# A minibinder interface on a CTR9-like protein

The target is an RNA polymerase-associated protein CTR9-like sequence from Bilateria, possibly a single domain: MAAGSIEIPLRDTDEVIELDLDQLPEGDEVLSILRQEVAPLHIWVTLALEYYKSNYVEDFVKILDASRTDAGLDYPNFERDQMRALDTLAAFYVQKAHKEKNKDKKRELFTQATLLYTTADKIIMYDQLKLISFSIITVISAHKFGFSFLETL

The starting design is a 77-residue minibinder: DILEINMEYFKSIMSEENFKIVEKLFKKYKETGDEKLIELIFYYVFGKPYPDFDLLKYVDFIDKLNEYVIKKLKESQ

Computed backbone of the complex, before any changes:
């Protein structure tokens, strides 16, 4: 399979920065570019997932977490990408929490996932379409895992 | 009904055997509110217990489900 690329549009011109997926830059470097250009949120999510695919998990987390405050939202239906970012990061924290053996760290990871799902629940309340159905299932699943596990500790 | 739209999508992507199980689990969830049934539905959709799922596969599934739901809701207007 040939390696692809991701384009980050420049804020002030019609040009793009092309990132080669075979040679991803350091996460802090790409994060600086994403912030400087106020890249659309869907680009942040796509890039974060590519870092996860390449096993750069810390960079995946950095990019998704920063996207919550720094990503560009000036496009239609950006709420869908907000939900994608929150759900992806929450699912990651739930997965990590289940693998964690230290009870205090496990509780912290479930708490982080719960906060992300709570944020997603607020977005669902403002969206009149289909994201309500999907997000309800996801939120119920994540809250159930976190809440039920905490009760057994 | 958004739940019916979700079930149409599940029917299109899984074996008839697994779909019948998922359908029964959703019906029971609707009756009882037992969130453990959602965990079982997740297992039949992804083939692994939560949390052993593949995160990338999960994200792809959620994206496709959302696109299907959006399409069906627009068609019903």
């Amino acid at each position: 399979m040939a390696a692809g690329s991701i384009e980050i549009p420049l804020r002030d011109t019609d040009e793009v920065i092309e990132l080669d997926l075979d040679q991803l830059p350091e996460g802090d470097e790409v994060l600086s570019i994403l912030r400087q250009e106020v890249a659309p949120l869907h680009i942040w999510v796509t890039l974060a997932l590519e870092y996860y695919k390449s096993n750069y998990v810390e960079d995946f987390v950095k990019i998704l977490d920063a996207s919550r405050t720094d990503a560009g939202l000036d496009y239609p239906n950006f709420e869908r990408d907000q939900m994608r970012a929150l759900d992806t990061l929450a699912a990651f924290y739930v997965q990590k929490a289940h693998k964690e053996k230290n009870k205090d760290k496990k509780r912290e990871l479930f708490t982080q996932a719960t906060l992300l799902y709570t944020t997603a629940d607020k977005i669902i309340m403002y969206d009149q379409l289909k994201l309500i159905s999907f997000s309800i299932i996801t939120v119920i699943s994540a809250h159930k895992f976190g809440f039920s596990f905490l009760e057994t500790l | 009904d958004i739940l019916e739209i979700n079930m149409e999508y599940f029917k299109s992507i899984m074996s008839e055997e697994n779909f019948k199980i998922v359908e029964k689990l959703f019906k029971k969830y609707k009756e009882t509110g037992d969130e453990k049934l959602i965990e079982l539905i997740f297992y039949y959709v992804f083939g692994k217990p939560y949390p052993d799922f593949d995160l990338l596969k999960y994200v792809d599934f959620i994206d496709k489900l959302n696109e299907y739901v959006i399409k069906k809701l627009k068609e019903s207007q």

The binder's fourth helix lies along a target surface that runs from the nonpolar Leu49, Tyr52, Ala91 and Phe92 to the charged Arg80, Arg84 and Asp87. The loop before that helix meets target Val94, Gln95 and His98, while the earlier helices reach the target segment from Ser133 to Lys144.

All structures and outcomes here are computational predictions, not experimental measurements. Each variant is compared with the parent sequence, the best design up to that point. Substitutions are always in the binder, and target residues are identified as such.

## The fourth helix and the loop before it

The variant p.Leu3Tyr/p.Glu39Asp/p.Ile62Gln ranks higher than the starting design and becomes the parent sequence. Tyr3 packs against target Ile136, where leucine had no stable contact. Asp39 forms a salt bridge to target Lys144, which glutamate only grazed. Ile62 rested on target Phe134, whereas Gln62 hydrogen-bonds to target Asp87, Ser135 and Thr138 and packs on Ile137. An amide both donates and accepts hydrogen bonds, which plausibly suits this polar cluster, but the binder also shifts and no single substitution can take the credit.

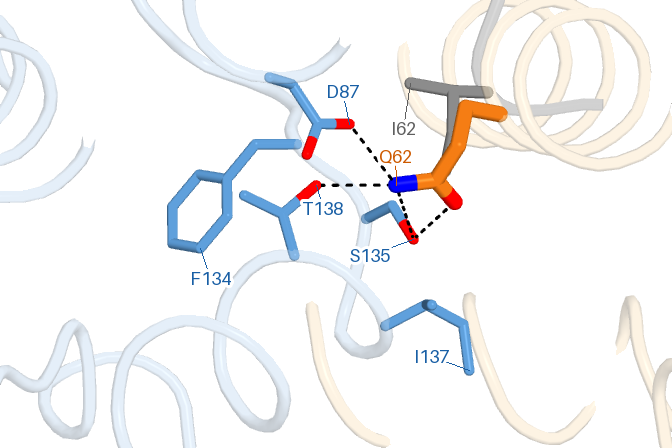
The p.Ile62Gln site with target Asp87, Phe134, Ser135, Ile137 and Thr138, showing the old side chain in gray, the new one in orange and target residues in blue. The close-ups each come from a single predicted structure, whose polar contacts are dashed; the text counts only contacts that most of the models share.

The calculation strongly disfavors p.Tyr50His/p.Pro51Phe/p.Tyr58Ala and gives no reliable complex. In the parent sequence, Tyr50 packs on target Val94 and Phe145, Pro51 on target His98, and Tyr58 on target Ala91 and Ile137 while hydrogen-bonding to Asp87. Alanine can supply neither that ring nor its hydroxyl, though the loop changes may contribute too.

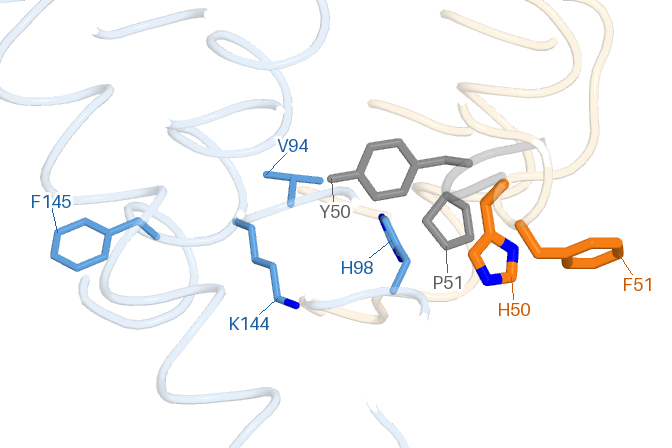
The p.Tyr50His/p.Pro51Phe sites with target Val94, His98, Lys144 and Phe145.

With p.Pro51Ser, predicted affinity is essentially unchanged, and proline stays. Serine keeps the contact with target His98, suggesting that a small residue can serve here without proline's ring.

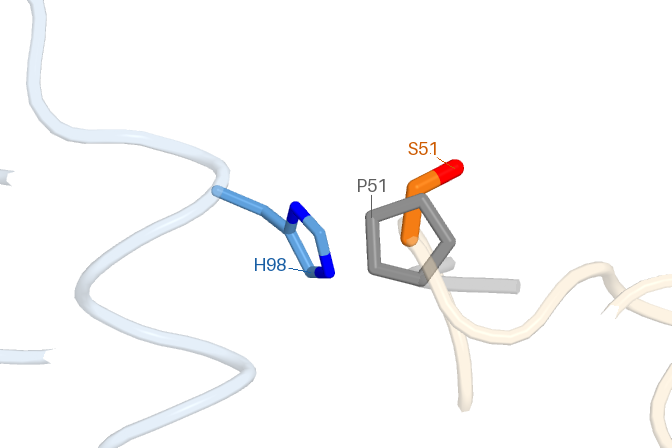
The p.Pro51Ser site with target His98.

The single substitution p.Gln62Tyr ranks lower. Tyrosine packs against target Arg84, Asp87 and Thr138 but makes none of glutamine's hydrogen bonds. This position appears to need well-placed polar groups more than bulk.

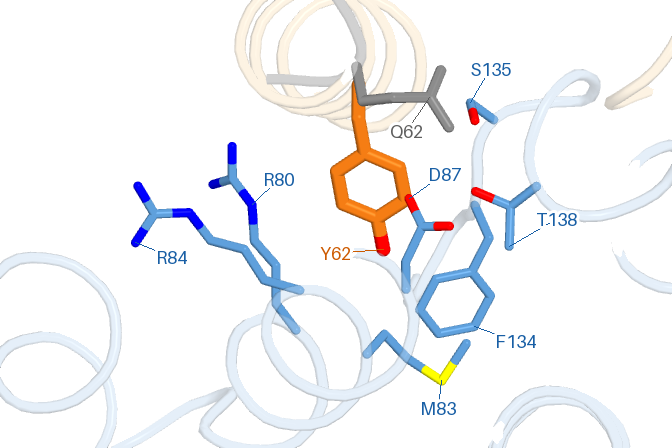
The p.Gln62Tyr site with target Arg84, Asp87, Ser135, Thr138 and their neighbors.

Predicted affinity is lower for p.Tyr3Leu/p.Phe46Tyr/p.Gln62Ile, which restores two starting residues. Leu3 loses target Ile136, and Tyr46 loses phenylalanine's contact with target Ile137. Ile62 still touches that isoleucine, but its side chain cannot hydrogen-bond. Any of these losses could matter.

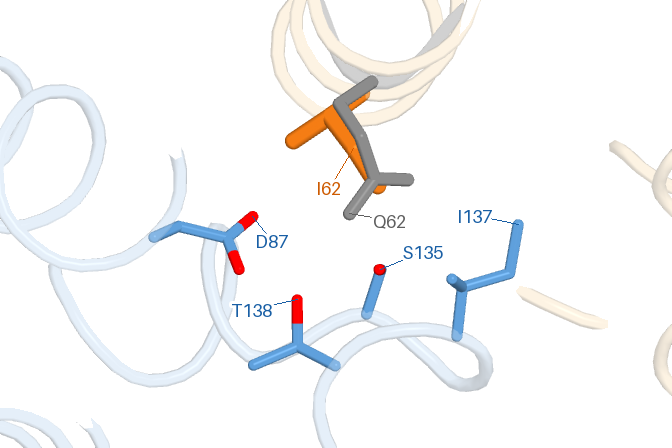
The p.Gln62Ile site with target Asp87, Ser135, Ile137 and Thr138.

The variant p.Asp39Tyr/p.Phe53Asn/p.Asn66Thr ranks far lower. Tyr39 exchanges the salt bridge to target Lys144 for packing on target Phe145 and Phe149. Asn53 gives up phenylalanine's packing on target Ala91 and the backbone hydrogen bond to Gln95. Thr66 touches target Arg80 instead of bonding to the backbone of Ser135. The binder also shifts, and its first helix loses contacts with target Ile136.

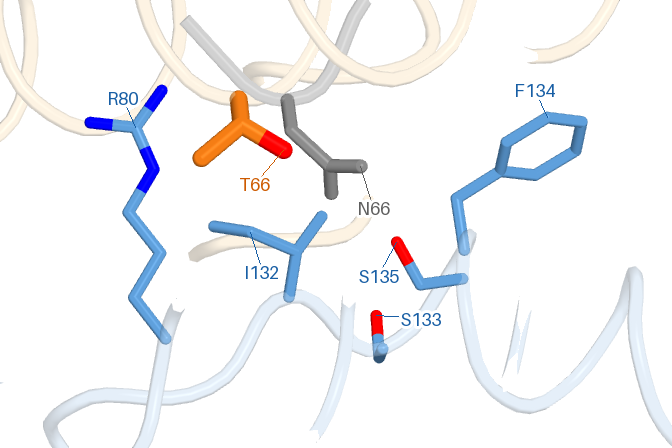
The p.Asn66Thr site with target Arg80, Ile132, Ser133, Phe134 and Ser135.

For p.Phe42Met/p.Tyr58Phe/p.Gln62Met, predicted affinity is much lower. Position 42 moves from target Ile137 to Ile140 as the binder repositions. Phe58 keeps packing on target Ala91 and Ile137 but lacks the hydroxyl that bonded to Asp87, and Met62 only brushes that aspartate. Leaving its carboxylate without these partners is a likely cost.

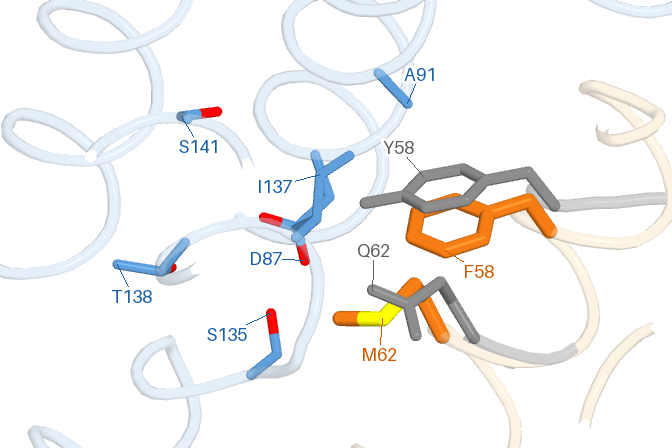
The p.Tyr58Phe/p.Gln62Met sites with target Asp87, Ala91, Ser135, Ile137, Thr138 and Ser141.

## Around the start of the fourth helix

The calculation disfavors p.Asp39Arg/p.Leu56Tyr. Arg39 puts a positive charge where aspartate paired with target Lys144 and finds no stable partner, although binder Glu35 takes up a salt bridge to that lysine. Tyr56 keeps leucine's contact with target Lys53 but trades Tyr52 for Leu49. Charge reversal and altered packing are both possible causes.

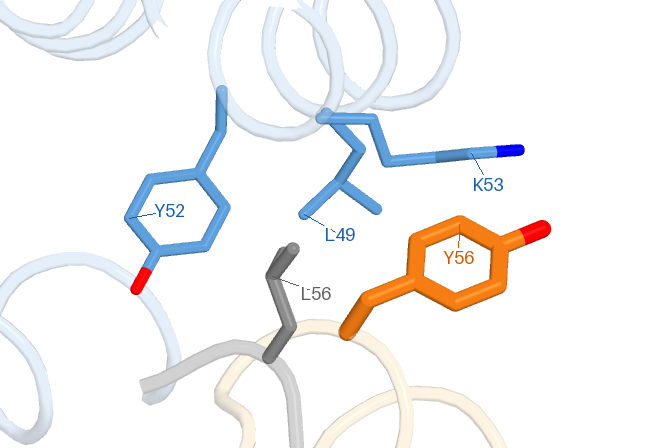
The p.Leu56Tyr site with target Leu49, Tyr52 and Lys53.

The substitution p.Asp54Ser is favored by the calculation and enters the parent sequence. Aspartate scarcely reached target Gln95, and serine has no lasting target contact. Elsewhere, Tyr50 gains packing on target Ser141 and Asn66 loses its hydrogen bond to target Ser135. These contacts do not clearly explain the gain.

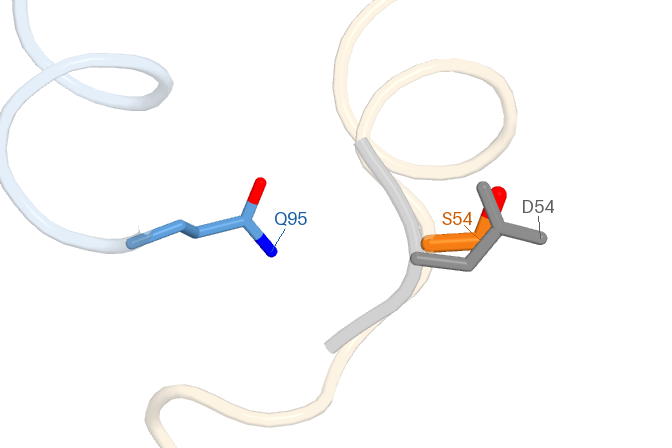
The p.Asp54Ser site with target Gln95.

The variant p.Ser54Asp/p.Val59Glu ranks higher and is carried forward. Neither residue at position 54 holds a target contact. Glu59 preserves valine's packing on target Leu49 and Thr88 and adds a salt bridge to Arg84, while binder Asp63 gains one to target Arg80. With Asp54 restored, only Glu59 separates this design from the lower-ranked first variant, so the credit goes to glutamate. Its methylenes seem to cover the nonpolar surface while its carboxylate reaches the arginine.

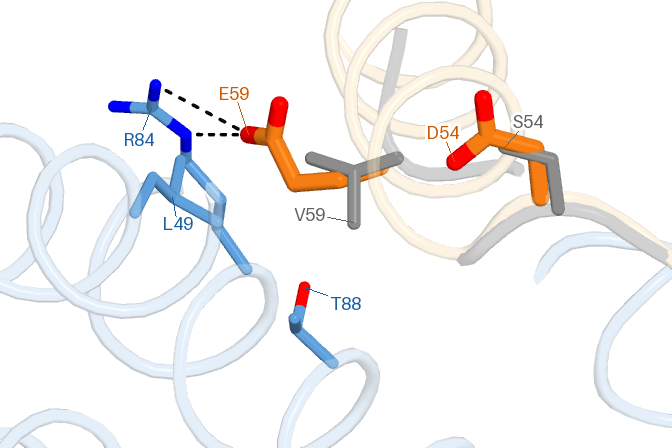
The p.Ser54Asp/p.Val59Glu sites with target Leu49, Arg84 and Thr88.

## The fourth helix and the flanking helices

With p.Gln62Lys/p.Asn66Thr/p.Gln77Val, predicted affinity is lower. Lys62 forms a salt bridge with target Asp87 but loses glutamine's hydrogen bonds to Ser135 and Thr138. Positions 66 and 77 have marginal contacts at most, before and after. The likeliest reading is that charge pairing does not replace the amide's network.

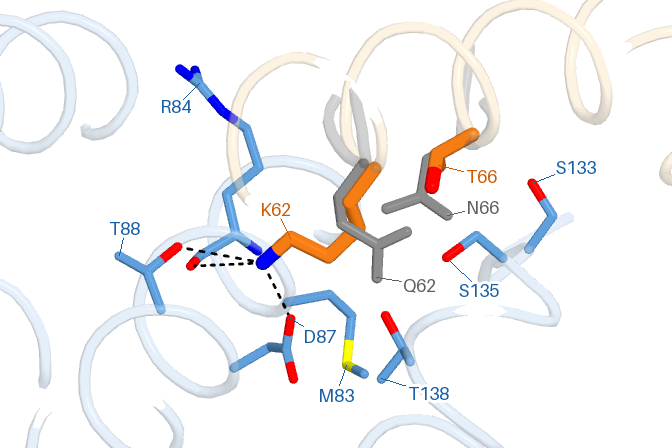
The p.Gln62Lys/p.Asn66Thr sites with target Asp87, Ser133, Ser135, Thr138 and their neighbors.

The variant p.Ile2Leu/p.Phe26Thr/p.Leu55Phe ranks much lower, with no dependable placement on the target. Ile2 is peripheral in the parent sequence, but Phe26 covers target Ile136 and Ile140, and Leu55 sits among target Tyr52, Thr88, Ala91 and Phe92. Threonine may be too small for the first patch, and phenylalanine too large for the second.

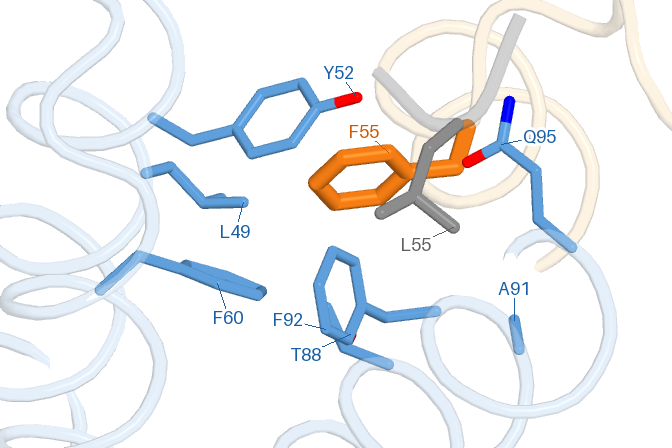
The p.Leu55Phe site with target Tyr52, Thr88, Ala91, Phe92 and their neighbors.

The pair p.Glu35Val/p.Leu56Asn is strongly disfavored by the calculation, which leaves the binding mode uncertain. Glu35 only skims target His143 and Lys144, whereas Leu56 packs on target Leu49, Tyr52 and Lys53. A short polar residue there probably sacrifices hydrophobic contact, although valine could also weaken the third helix.

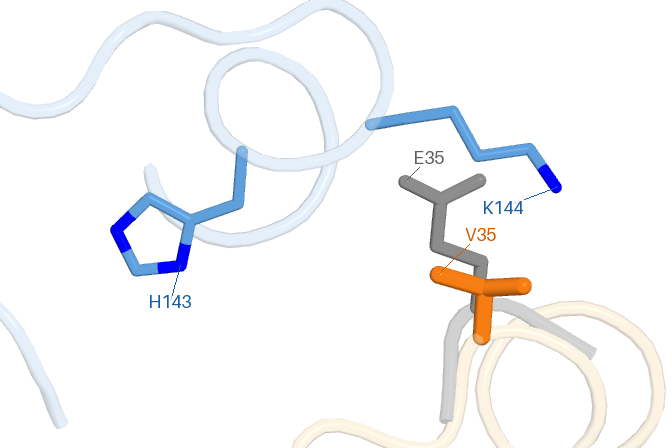
The p.Glu35Val site with target His143 and Lys144, with the variant superimposed on the parent sequence's pose.

Predicted affinity is far lower for p.Ile38Leu/p.Asp39Ala/p.Pro51Leu, and no trustworthy complex emerges. Ile38 normally packs on target Ile140 and Lys144, Asp39 pairs with that lysine, and Pro51 meets target Gln95 and His98. Alanine cannot keep the salt bridge, and either leucine might fit poorly, but the effects cannot be separated.

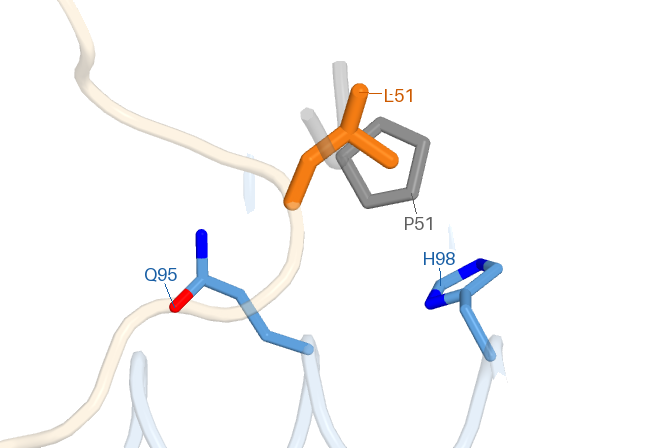
The p.Pro51Leu site with target Gln95 and His98, with the variant superimposed on the parent sequence's pose.

The calculation heavily disfavors p.Glu35Lys/p.Glu59Val/p.Gln62Met. Lys35 turns a marginal contact into a hydrogen bond to the backbone of target His143 and packing on Lys144 and Phe149. However, Val59 loses the salt bridge to target Arg84, Met62 loses glutamine's hydrogen bonds, and Asp63 disengages from target Arg80 and Arg84. Gains at the edge apparently cannot offset these polar losses.

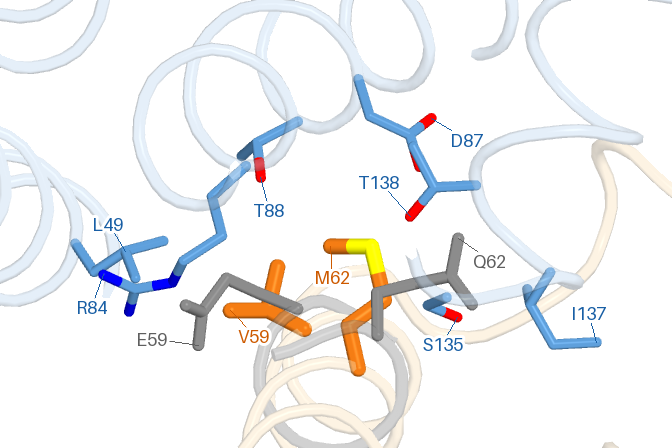
The p.Glu59Val/p.Gln62Met sites with target Leu49, Arg84, Asp87, Thr88, Ser135, Ile137 and Thr138.

## The target's Ile136 to Lys144 segment

On its own, p.Phe26Tyr ranks lower. The ring still packs on target Ile136 and Ile140, and tyrosine adds a hydrogen bond to the backbone of target Leu153. Meanwhile, binder Met7 and Phe10 lose target Ile136, so the new bond may come at the expense of hydrophobic packing.

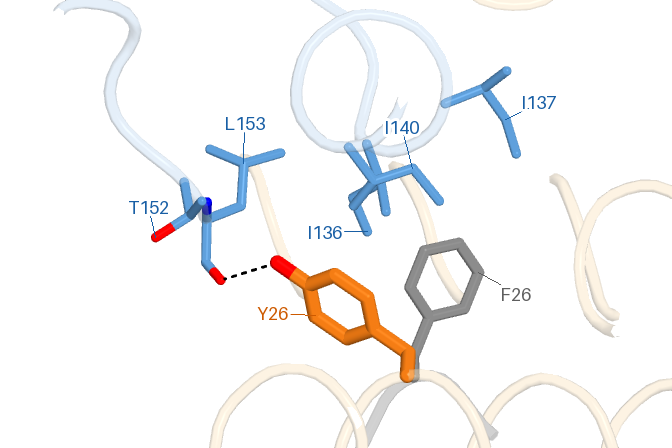
The p.Phe26Tyr site with target Ile136, Ile137, Ile140, Thr152 and Leu153.

The variant p.Phe42Val/p.Glu67Val/p.Gln77Phe has much lower predicted affinity and cannot be placed with confidence. In the parent sequence, Phe42 packs on target Ile140 and Ser141, Glu67 forms a salt bridge with target Arg80, and Gln77 hardly contacts the target. The valines remove an aromatic ring and a complementary charge, and either loss could contribute.

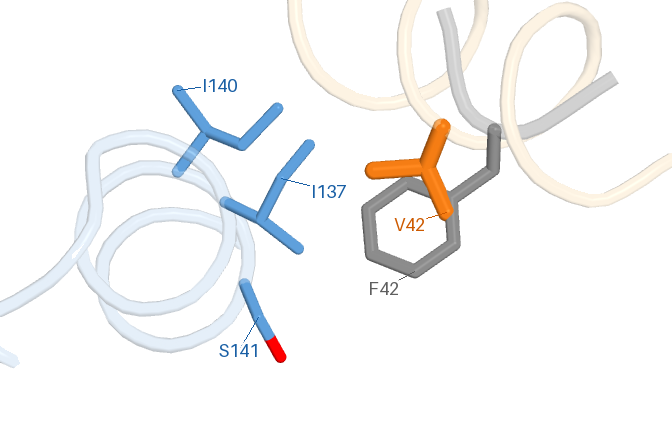
The p.Phe42Val site with target Ile137, Ile140 and Ser141, with the variant superimposed on the parent sequence's pose.

The combination p.Tyr50Leu/p.Glu59Val ranks far lower. Tyrosine spanned target Val94, Ser141 and Lys144, whereas leucine only grazes His98 and Lys144. Val59 keeps its packing but gives up the salt bridge to target Arg84, and the first helix loses contacts with target Ile136. Leucine seems too short for this gap, though the lost glutamate probably accounts for part of the drop.

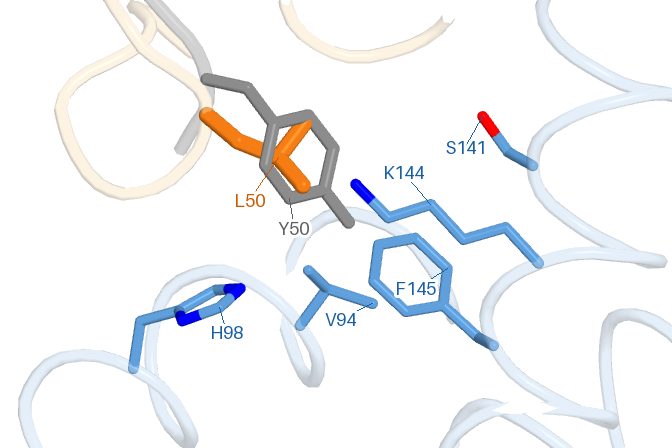
The p.Tyr50Leu site with target Val94, His98, Ser141, Lys144 and Phe145.

## What the target asks of a binder

The best design overall carries p.Leu3Tyr/p.Glu39Asp/p.Val59Glu/p.Ile62Gln and ranks far higher than the start, with a confidently predicted interface.

Its sequence is: DIYEINMEYFKSIMSEENFKIVEKLFKKYKETGDEKLIDLIFYYVFGKPYPDFDLLKYEDFQDKLNEYVIKKLKESQ

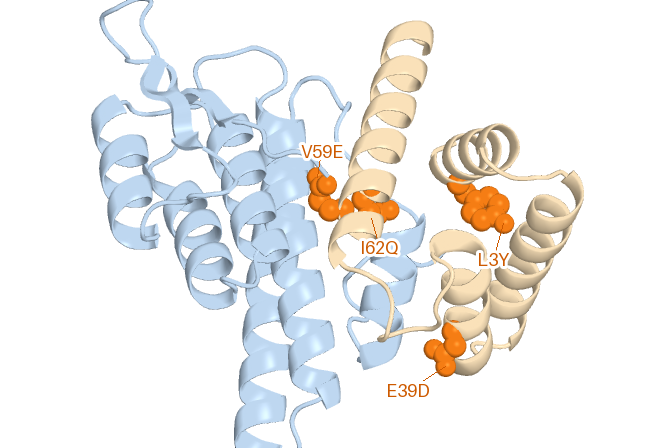
The whole final complex, with the target in pale blue, the binder in pale orange and side chains that differ from the start as orange spheres.

The predictions favor a fourth helix that matches the target's polar center. Gln62 supplies an amide for target Asp87, Ser135 and Thr138, and Tyr58 adds a hydroxyl for Asp87. Acidic side chains at positions 59, 63 and 67 face target Arg84 and Arg80, while Asp39 on the third helix pairs with target Lys144. Direct comparisons support Gln62 and Glu59; the others rest on modelled contacts and combined substitutions.

Around that center, the favored designs keep close nonpolar packing. Leu55 and Leu56 cover the patch around target Tyr52, and Tyr50 and Phe53 lie over target Val94 and Ala91. Tyr3, Phe10, Phe26, Ile38, Phe42 and Phe46 surround target Ile136, Ile137 and Ile140. Position 51 accepts proline or serine, and position 54 needs no direct contact.

The calculations argue against tyrosine at position 26 or 62 and, less directly, against nonpolar residues or lysine at 62, removing the acids that face the target's basic residues, and shrinking the aromatic side chains. An added contact is not enough for a higher ranking when existing packing or hydrogen bonds are lost with it.